The target was a leucine-rich repeat domain-containing protein from an uncultured Ruminococcus species.

Target sequence: MNEDFYIKGNVLRKYKGNEENVVIPDNVEIIDEKAFRLCQSVVSIVVPDSVTQIRWGAFSFCPNLEKITIPSSVMLISLTAIEGSSKLKTIDMPDNDSYYVKDNCIYSKTDPEYVIKTTINGVLSD

Starting minibinder sequence: MTPYDILKKAKKIGKTESLKKRINGFEEALDSGASNSKIIDEVFLVVDQAQKDGDYKKAKEFMKLLRILIKIVQ

Here is the predicted structure of the unmutated complex.
């Protein structure tokens, strides 16, 4: 029984664990608001190919988060999803039809104003 | 610059009813002396609302305000 994940339906509401390397269960379709917010332990997160949405602040303020793997199935990533996770240096997002990664920023393929970024050097300014 | 200065800037940007509602939540958090985490969350919601509305230019402006707020309150 995996009590580290508070899941309601197909929505991951909150990660309650303390693991460094987290693989989100493959029944999750939505990573909800603040699901990993302020998680101190996490270093890497693997988002399963069942997920279609990553909501606001889902991975926000994770001080040790260094890597996220995001599958091609994800259609919506909130602009604030990774805000404040200042050690994030690897975003692995192969073969996604909606987004691409450049210089640790996530860009929409269709809207140039749609950029998701976090600080690389611990500074939160543009 | 104070969180209320950020609120003032946010009000100049967010003129639609959906954005006004979220900005009002930010104002209420400031007025009630809410935690820094709660105050930041209210601005996350403003950004999220602009994104939902498809106004990515305003969402970008609110992201800039959010980042300033984070620096002020941490």

All structures and changes in binding described here were predicted by computation, not observed in an experiment.

## Candidate 1: positions 44 and 71

The first candidate changed the binder's phenylalanine 44 to methionine and lysine 71 to isoleucine. Phe44, on helix 3, had rested against the target's Trp56, Gly57, Ser60, Phe61, Thr80 and Glu83, while Lys71, on helix 4, had no lasting contact. The pair had a neutral influence on predicted binding, so the starting design remained the current lead.

Met44 kept only target Trp56 and Thr80, and Ile71 stayed out of the interface. A flexible, nonpolar methionine may have covered enough of the patch, although its effect was not tested alone.

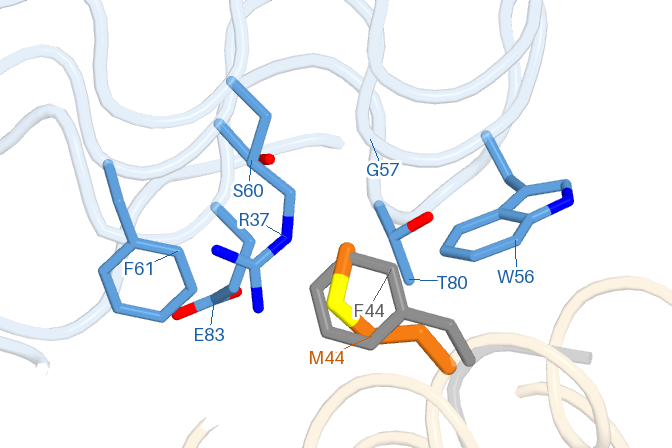
Phenylalanine 44 (gray) to methionine (orange), with target residues including Trp56, Phe61 and Thr80 in blue. In every panel, a dashed line is a polar contact in that particular model; the text follows the consensus of the predictions, so the two can differ.

## Candidate 2: position 56

The replacement was tyrosine 56 to phenylalanine, on binder helix 4, where the tyrosine had touched the target's Asp111, Glu113 and Tyr114. With it, the binder was predicted to rank alongside the current lead, which was kept.

Phe56 still met target Asp111 and Tyr114 but not Glu113, suggesting that the hydroxyl added little in this design.

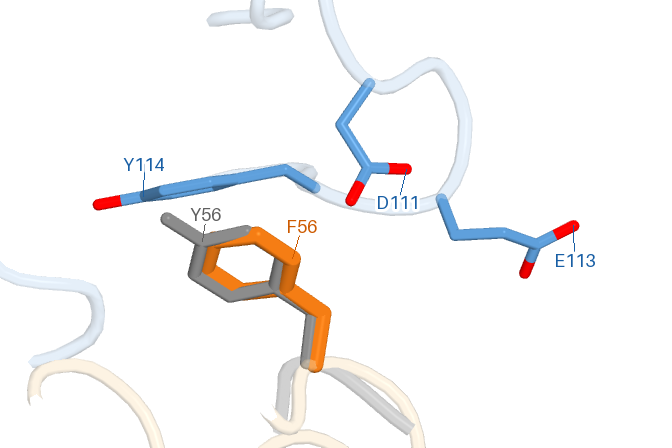
Tyrosine 56 to phenylalanine, beside target Asp111, Glu113 and Tyr114.

## Candidate 3: position 48

This candidate changed aspartate 48 to tyrosine, at a helix 3 site that had leaned on target Trp56. In the model, the binder badly underperformed the current lead.

No reliable bound arrangement emerged, so there were no new contacts to read. A bulky ring may not have fitted where the short aspartate lay against the tryptophan.

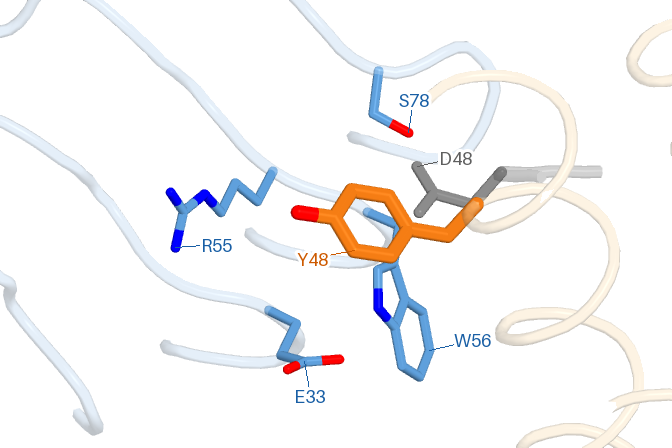
Aspartate 48 to tyrosine, with target Glu33, Arg55, Trp56 and Ser78.

## Candidate 4: positions 44 and 67

Phenylalanine 44 to tyrosine was paired with arginine 67 to isoleucine. Binder Phe44 had covered the patch around target Trp56 and Phe61. Arg67, on helix 4, had formed a salt bridge with target Glu83 and a hydrogen bond to the backbone of target Lys117, whose like charge lay close. The computed verdict was a large loss.

The model could not place this binder with confidence. Burying a hydroxyl and removing a salt bridge could each have been costly, and neither could be singled out.

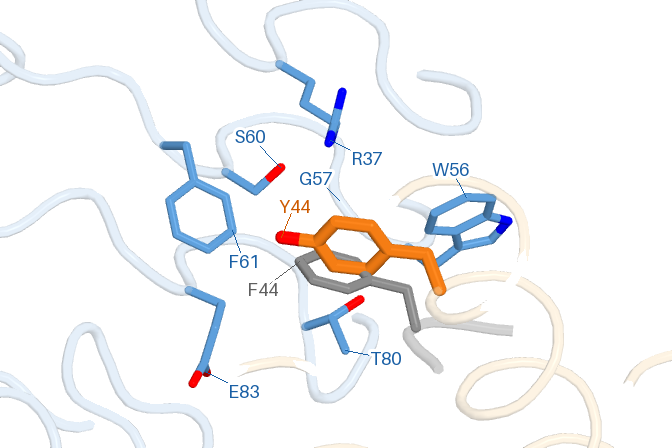
Phenylalanine 44 to tyrosine, among target Trp56, Ser60, Phe61 and Glu83.

## Candidate 5: position 54

The replacement was glycine 54 to arginine, at a binder loop position with no persistent target contact. It favored binding in the prediction, and this candidate became the current lead.

Arg54 formed a salt bridge with target Asp111. Hydrogen bonds from binder Ser37 to target Arg37 and from binder Gln51 to target Tyr114 disappeared, as did the salt bridge from binder Lys60 to target Glu113. Reaching the acidic loop with a long, positive side chain apparently outweighed those losses.

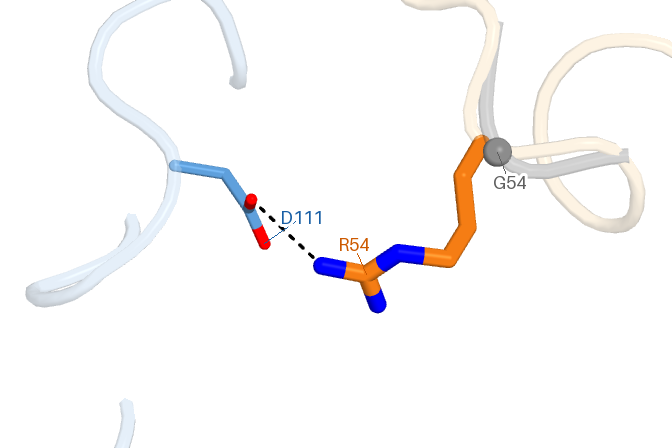
Glycine 54 to arginine, with target Asp111.

## Candidate 6: positions 54 and 70

This candidate changed arginine 54 to glycine and isoleucine 70 to valine. Arg54 had paired with target Asp111, and Ile70, on helix 4, had touched target Phe61. With both replacements, the binder was expected to rank far below the current lead.

Gly54 made no stable contact, and Val70 met target Ile120 instead of Phe61. Binder Arg67 lost its salt bridge to target Glu83, though binder Ser37 gained hydrogen bonds to target Arg37 and Asp126. Undoing the previous gain probably explained part of the drop, and the shorter valine may have added to it.

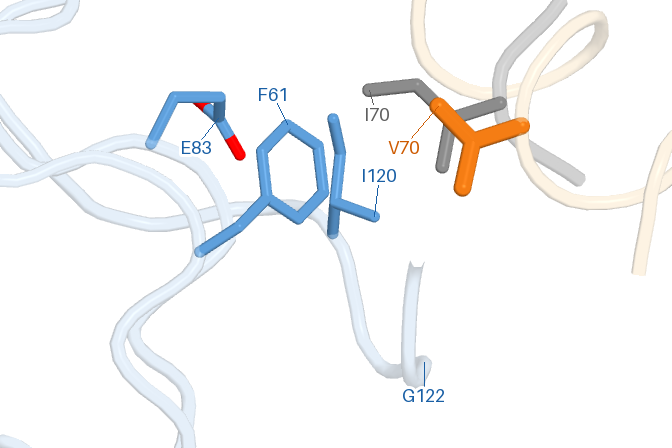
Isoleucine 70 to valine, near target Phe61, Glu83 and Ile120.

## Candidate 7: position 51

The replacement was glutamine 51 to threonine, on helix 3. The glutamine had hydrogen-bonded to the backbone of target Ile77 and Leu79 while lying against Ser78 and Leu79. The modelled binder fell far short of the current lead.

Thr51 only grazed target Leu79 and Tyr114. Threonine was probably too short to reach the backbone groups, and contacts gained by binder Ser37 and Met63 did not compensate.

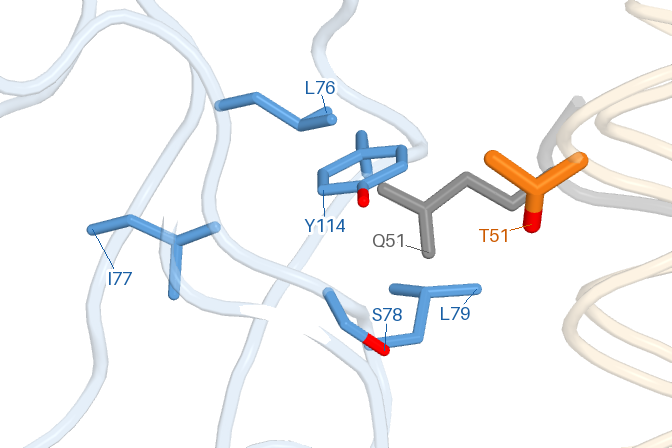
Glutamine 51 to threonine, with target Ile77, Ser78, Leu79 and Tyr114.

## Candidate 8: position 63

Next came methionine 63 to tyrosine, on helix 4, where the methionine had just brushed the target's Leu79, Thr80 and Glu83. The predicted verdict was a heavy loss.

Tyr63 pressed against target Thr80 and hydrogen-bonded to Glu83. Meanwhile, binder Arg67 lost its salt bridge to that glutamate, and binder Gln51 lost contact with target Ser78. The large ring likely disturbed neighboring interactions worth more than its own.

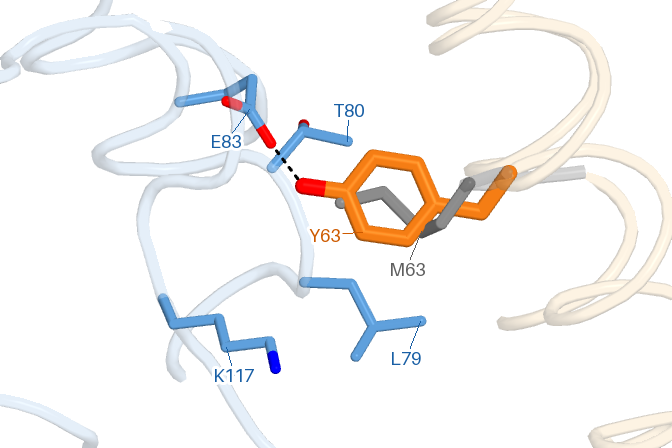
Methionine 63 to tyrosine, with target Leu79, Thr80, Glu83 and Lys117.

## Candidate 9: position 60

This candidate changed lysine 60 to histidine, on helix 4, where the lysine had only faint contact with target Glu113. The replacement favored predicted binding and joined Arg54 in the current lead.

His60 hydrogen-bonded to the backbone of target Glu113 and sat against Val115. Binder Tyr56 gained contact with target Leu79 and a hydrogen bond to Asp111, and binder Lys57 reached target Glu113, while binder Val47 left target Leu79. The compact, polar ring seemed to seat this end of the helix better than a flexible lysine.

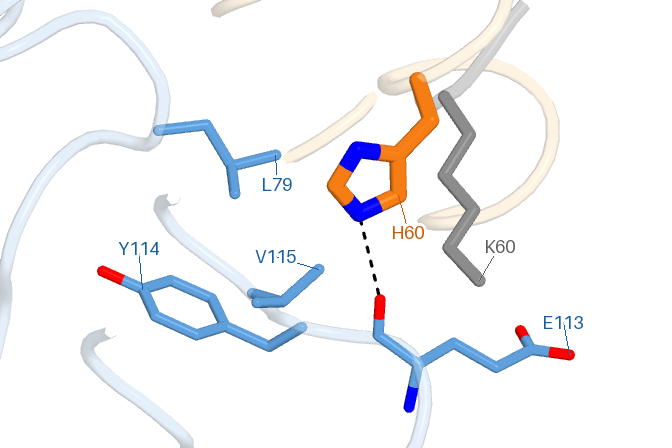
Lysine 60 to histidine, beside target Glu113, Tyr114 and Val115.

## Candidate 10: positions 45 and 63

Leucine 45 to isoleucine, on helix 3, came with methionine 63 to isoleucine. In the current lead, Leu45 had touched target Trp56, and Met63 target Leu79. With the pair, the binder was predicted to rank above that lead, and both replacements were carried forward.

Ile45 stayed on target Trp56, while Ile63 contacted Thr80 as well as Leu79 on the target. Snugger nonpolar packing at position 63 was a plausible cause, but neither replacement was tried alone.

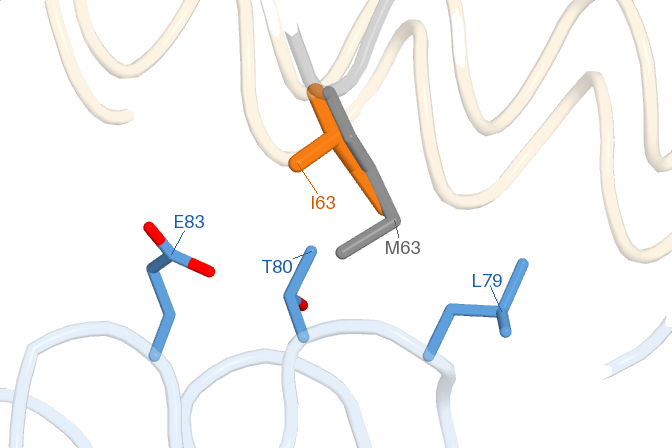
Methionine 63 to isoleucine, with target Leu79, Thr80 and Glu83.

## Candidate 11: position 44

The replacement was phenylalanine 44 to serine, at the ring that had spanned the target surface from Trp56 and Phe61 to Thr80 and Glu83. In the prediction, the binder underperformed the current lead.

Ser44 touched only target Trp56, and binder Ile63 lost target Thr80, although binder Ser37 gained a hydrogen bond to target Arg37. The small, polar side chain presumably left much of the patch uncovered.

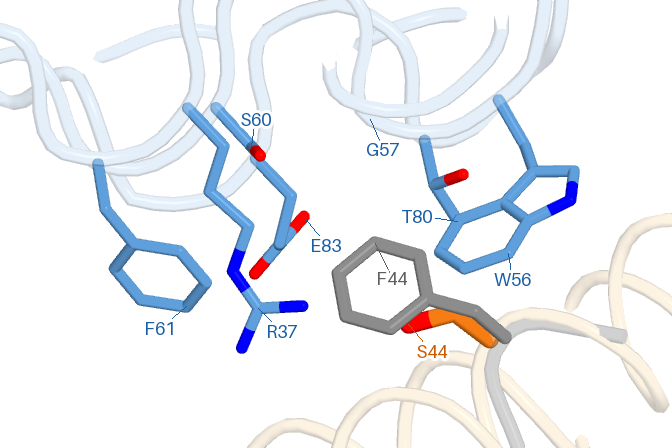
Phenylalanine 44 to serine, among target Trp56, Phe61, Thr80 and Glu83.

## Candidate 12: positions 55 and 74

This candidate changed aspartate 55 to glutamate and glutamine 74 to asparagine, both binder loop residues without sustained target contact. The computed verdict was neutral, and neither was kept.

The new residues did not engage the target either, which probably explained why these conservative replacements mattered so little.

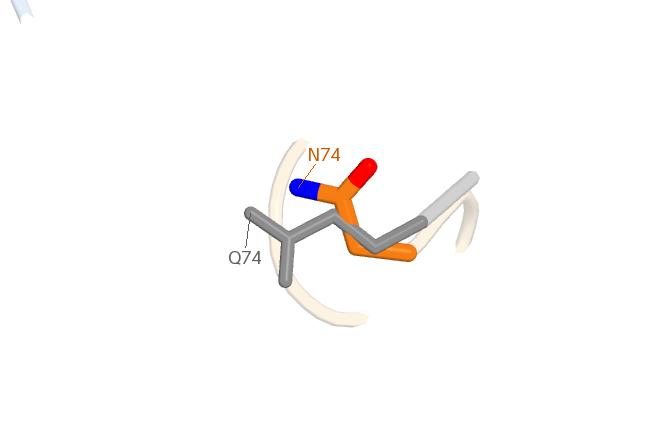
Glutamine 74 to asparagine, with no target residue close enough to draw.

## Candidate 13: position 57

The replacement was lysine 57 to threonine, on helix 4, where the lysine had lain against target Glu113. Its influence on modelled binding was neutral, and the current lead stood.

Thr57 hydrogen-bonded to the same glutamate, apparently trading one interaction for another of similar worth.

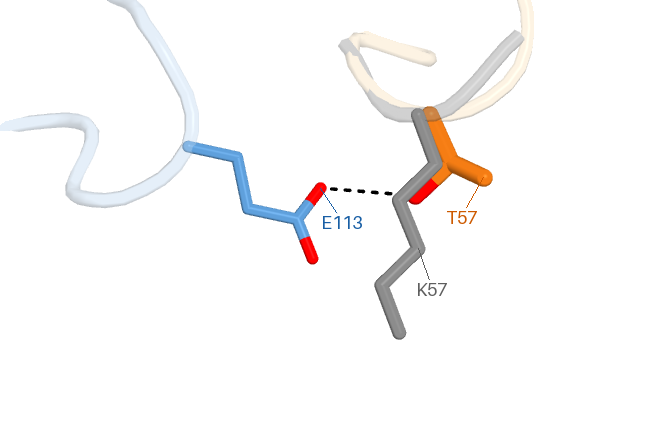
Lysine 57 to threonine, beside target Glu113.

## Candidate 14: position 51

This candidate changed glutamine 51 to leucine. The glutamine had lain along target Ser78 and Leu79, bonding to the backbone of Ile77 and Leu79. With leucine, the binder was expected to rank far below the current lead.

No dependable complex was predicted. Leucine has similar bulk but no side-chain hydrogen bonding, so, taken with threonine, it suggested that the site needed both reach and a polar tip.

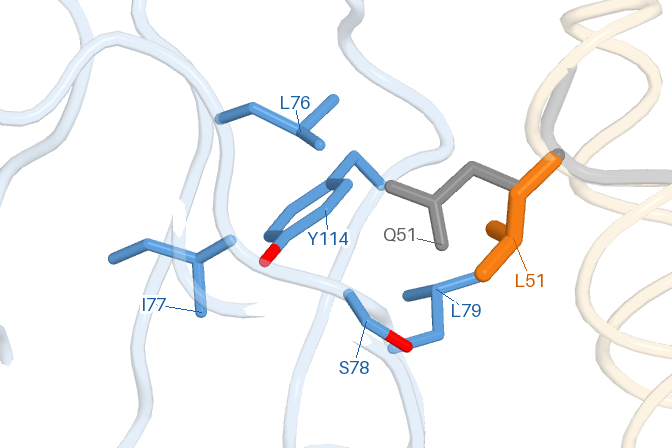
Glutamine 51 to leucine, overlaid on the earlier design's pose, with target Ile77, Ser78 and Leu79.

## Candidate 15: position 44

The replacement was phenylalanine 44 to leucine, again at the ring lying across the target's Trp56, Phe61 and neighbors. The binder greatly underperformed the current lead in the model.

Leu44 retained target Trp56, Thr80 and Glu83 but lost Gly57, Ser60 and Phe61. Binder Ile40 and Leu66 picked up target Phe61 and Glu83, respectively, while binder Ile63 lost target Thr80. A branched side chain may have been a poor substitute for a flat ring. The contacts did not explain why leucine fared worse than serine, or why the earlier methionine candidate held level.

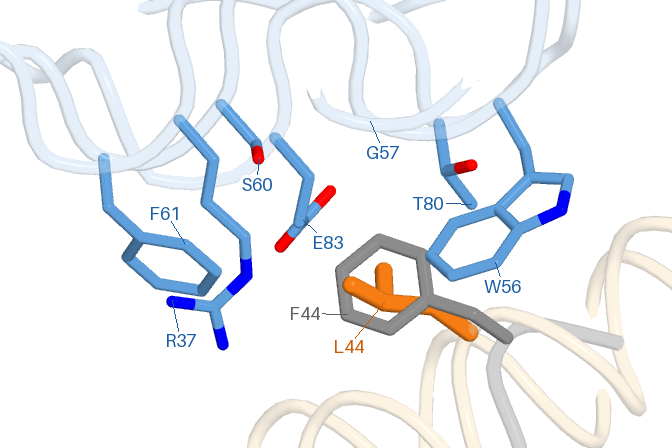
Phenylalanine 44 to leucine, among target Trp56, Phe61, Thr80 and Glu83.

## Candidate 16: position 41

This candidate changed aspartate 41 to tryptophan, on helix 3. The aspartate had formed salt bridges with the target's Lys34 and Arg37 and touched its Trp56. The predicted verdict was a large loss.

The model found no convincing placement for the binder. Losing the negative charge beside basic residues, adding a bulky ring, or both could have been responsible.

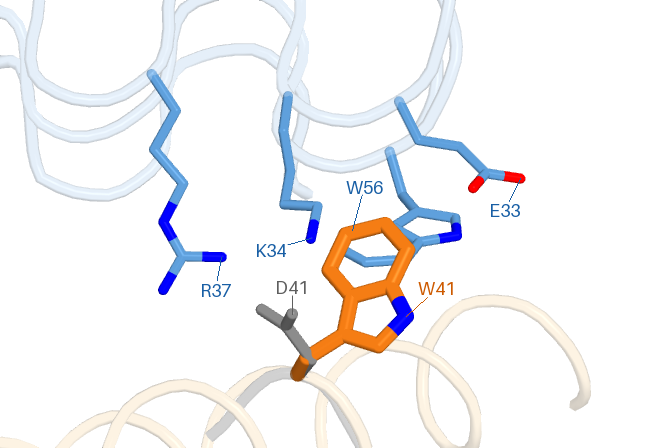
Aspartate 41 to tryptophan, overlaid on the earlier design's pose, with target Lys34, Arg37 and Trp56.

## The resulting design

Candidate 10 was the best overall, with a confidently modelled interface and a predicted ranking far above the start. It carried leucine 45 to isoleucine, glycine 54 to arginine, lysine 60 to histidine and methionine 63 to isoleucine.

Final sequence: MTPYDILKKAKKIGKTESLKKRINGFEEALDSGASNSKIIDEVFIVVDQAQKDRDYKKAHEFIKLLRILIKIVQ

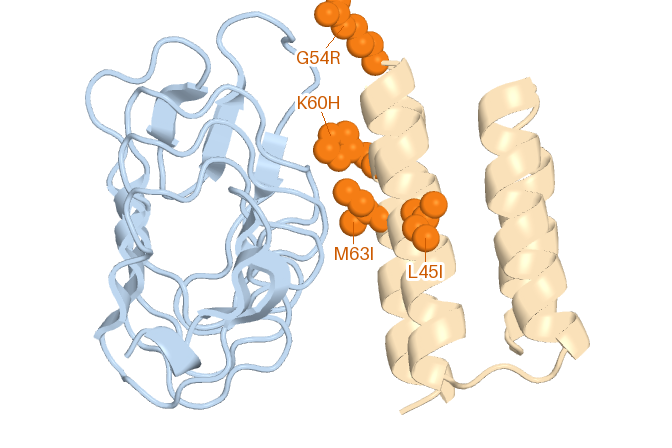
The final complex, with the target pale blue, the binder pale orange and side chains that differ from the start as orange spheres.

On binder helix 3, the predictions favored a small acidic residue at 41 for target Lys34 and Arg37, phenylalanine at 44 across the patch around target Trp56 and Phe61, and glutamine at 51 for the target backbone at Ile77 and Leu79. Binder Ile45 and Asp48 added to the packing around target Trp56.

On helix 4, they favored histidine at 60 for target Glu113 and Val115 and, together with Ile45, isoleucine at 63 for target Leu79 and Thr80. Either aromatic ring served at binder position 56 when tested, while binder Arg67 and Ile70 held target Glu83 and Phe61. Arginine at loop position 54 was also favored, although its salt bridge to target Asp111 was not among the final design's steady contacts.

The predictions argued against large aromatic side chains at binder positions 41, 48 and 63, serine or leucine at 44, and a short or nonpolar residue at 51.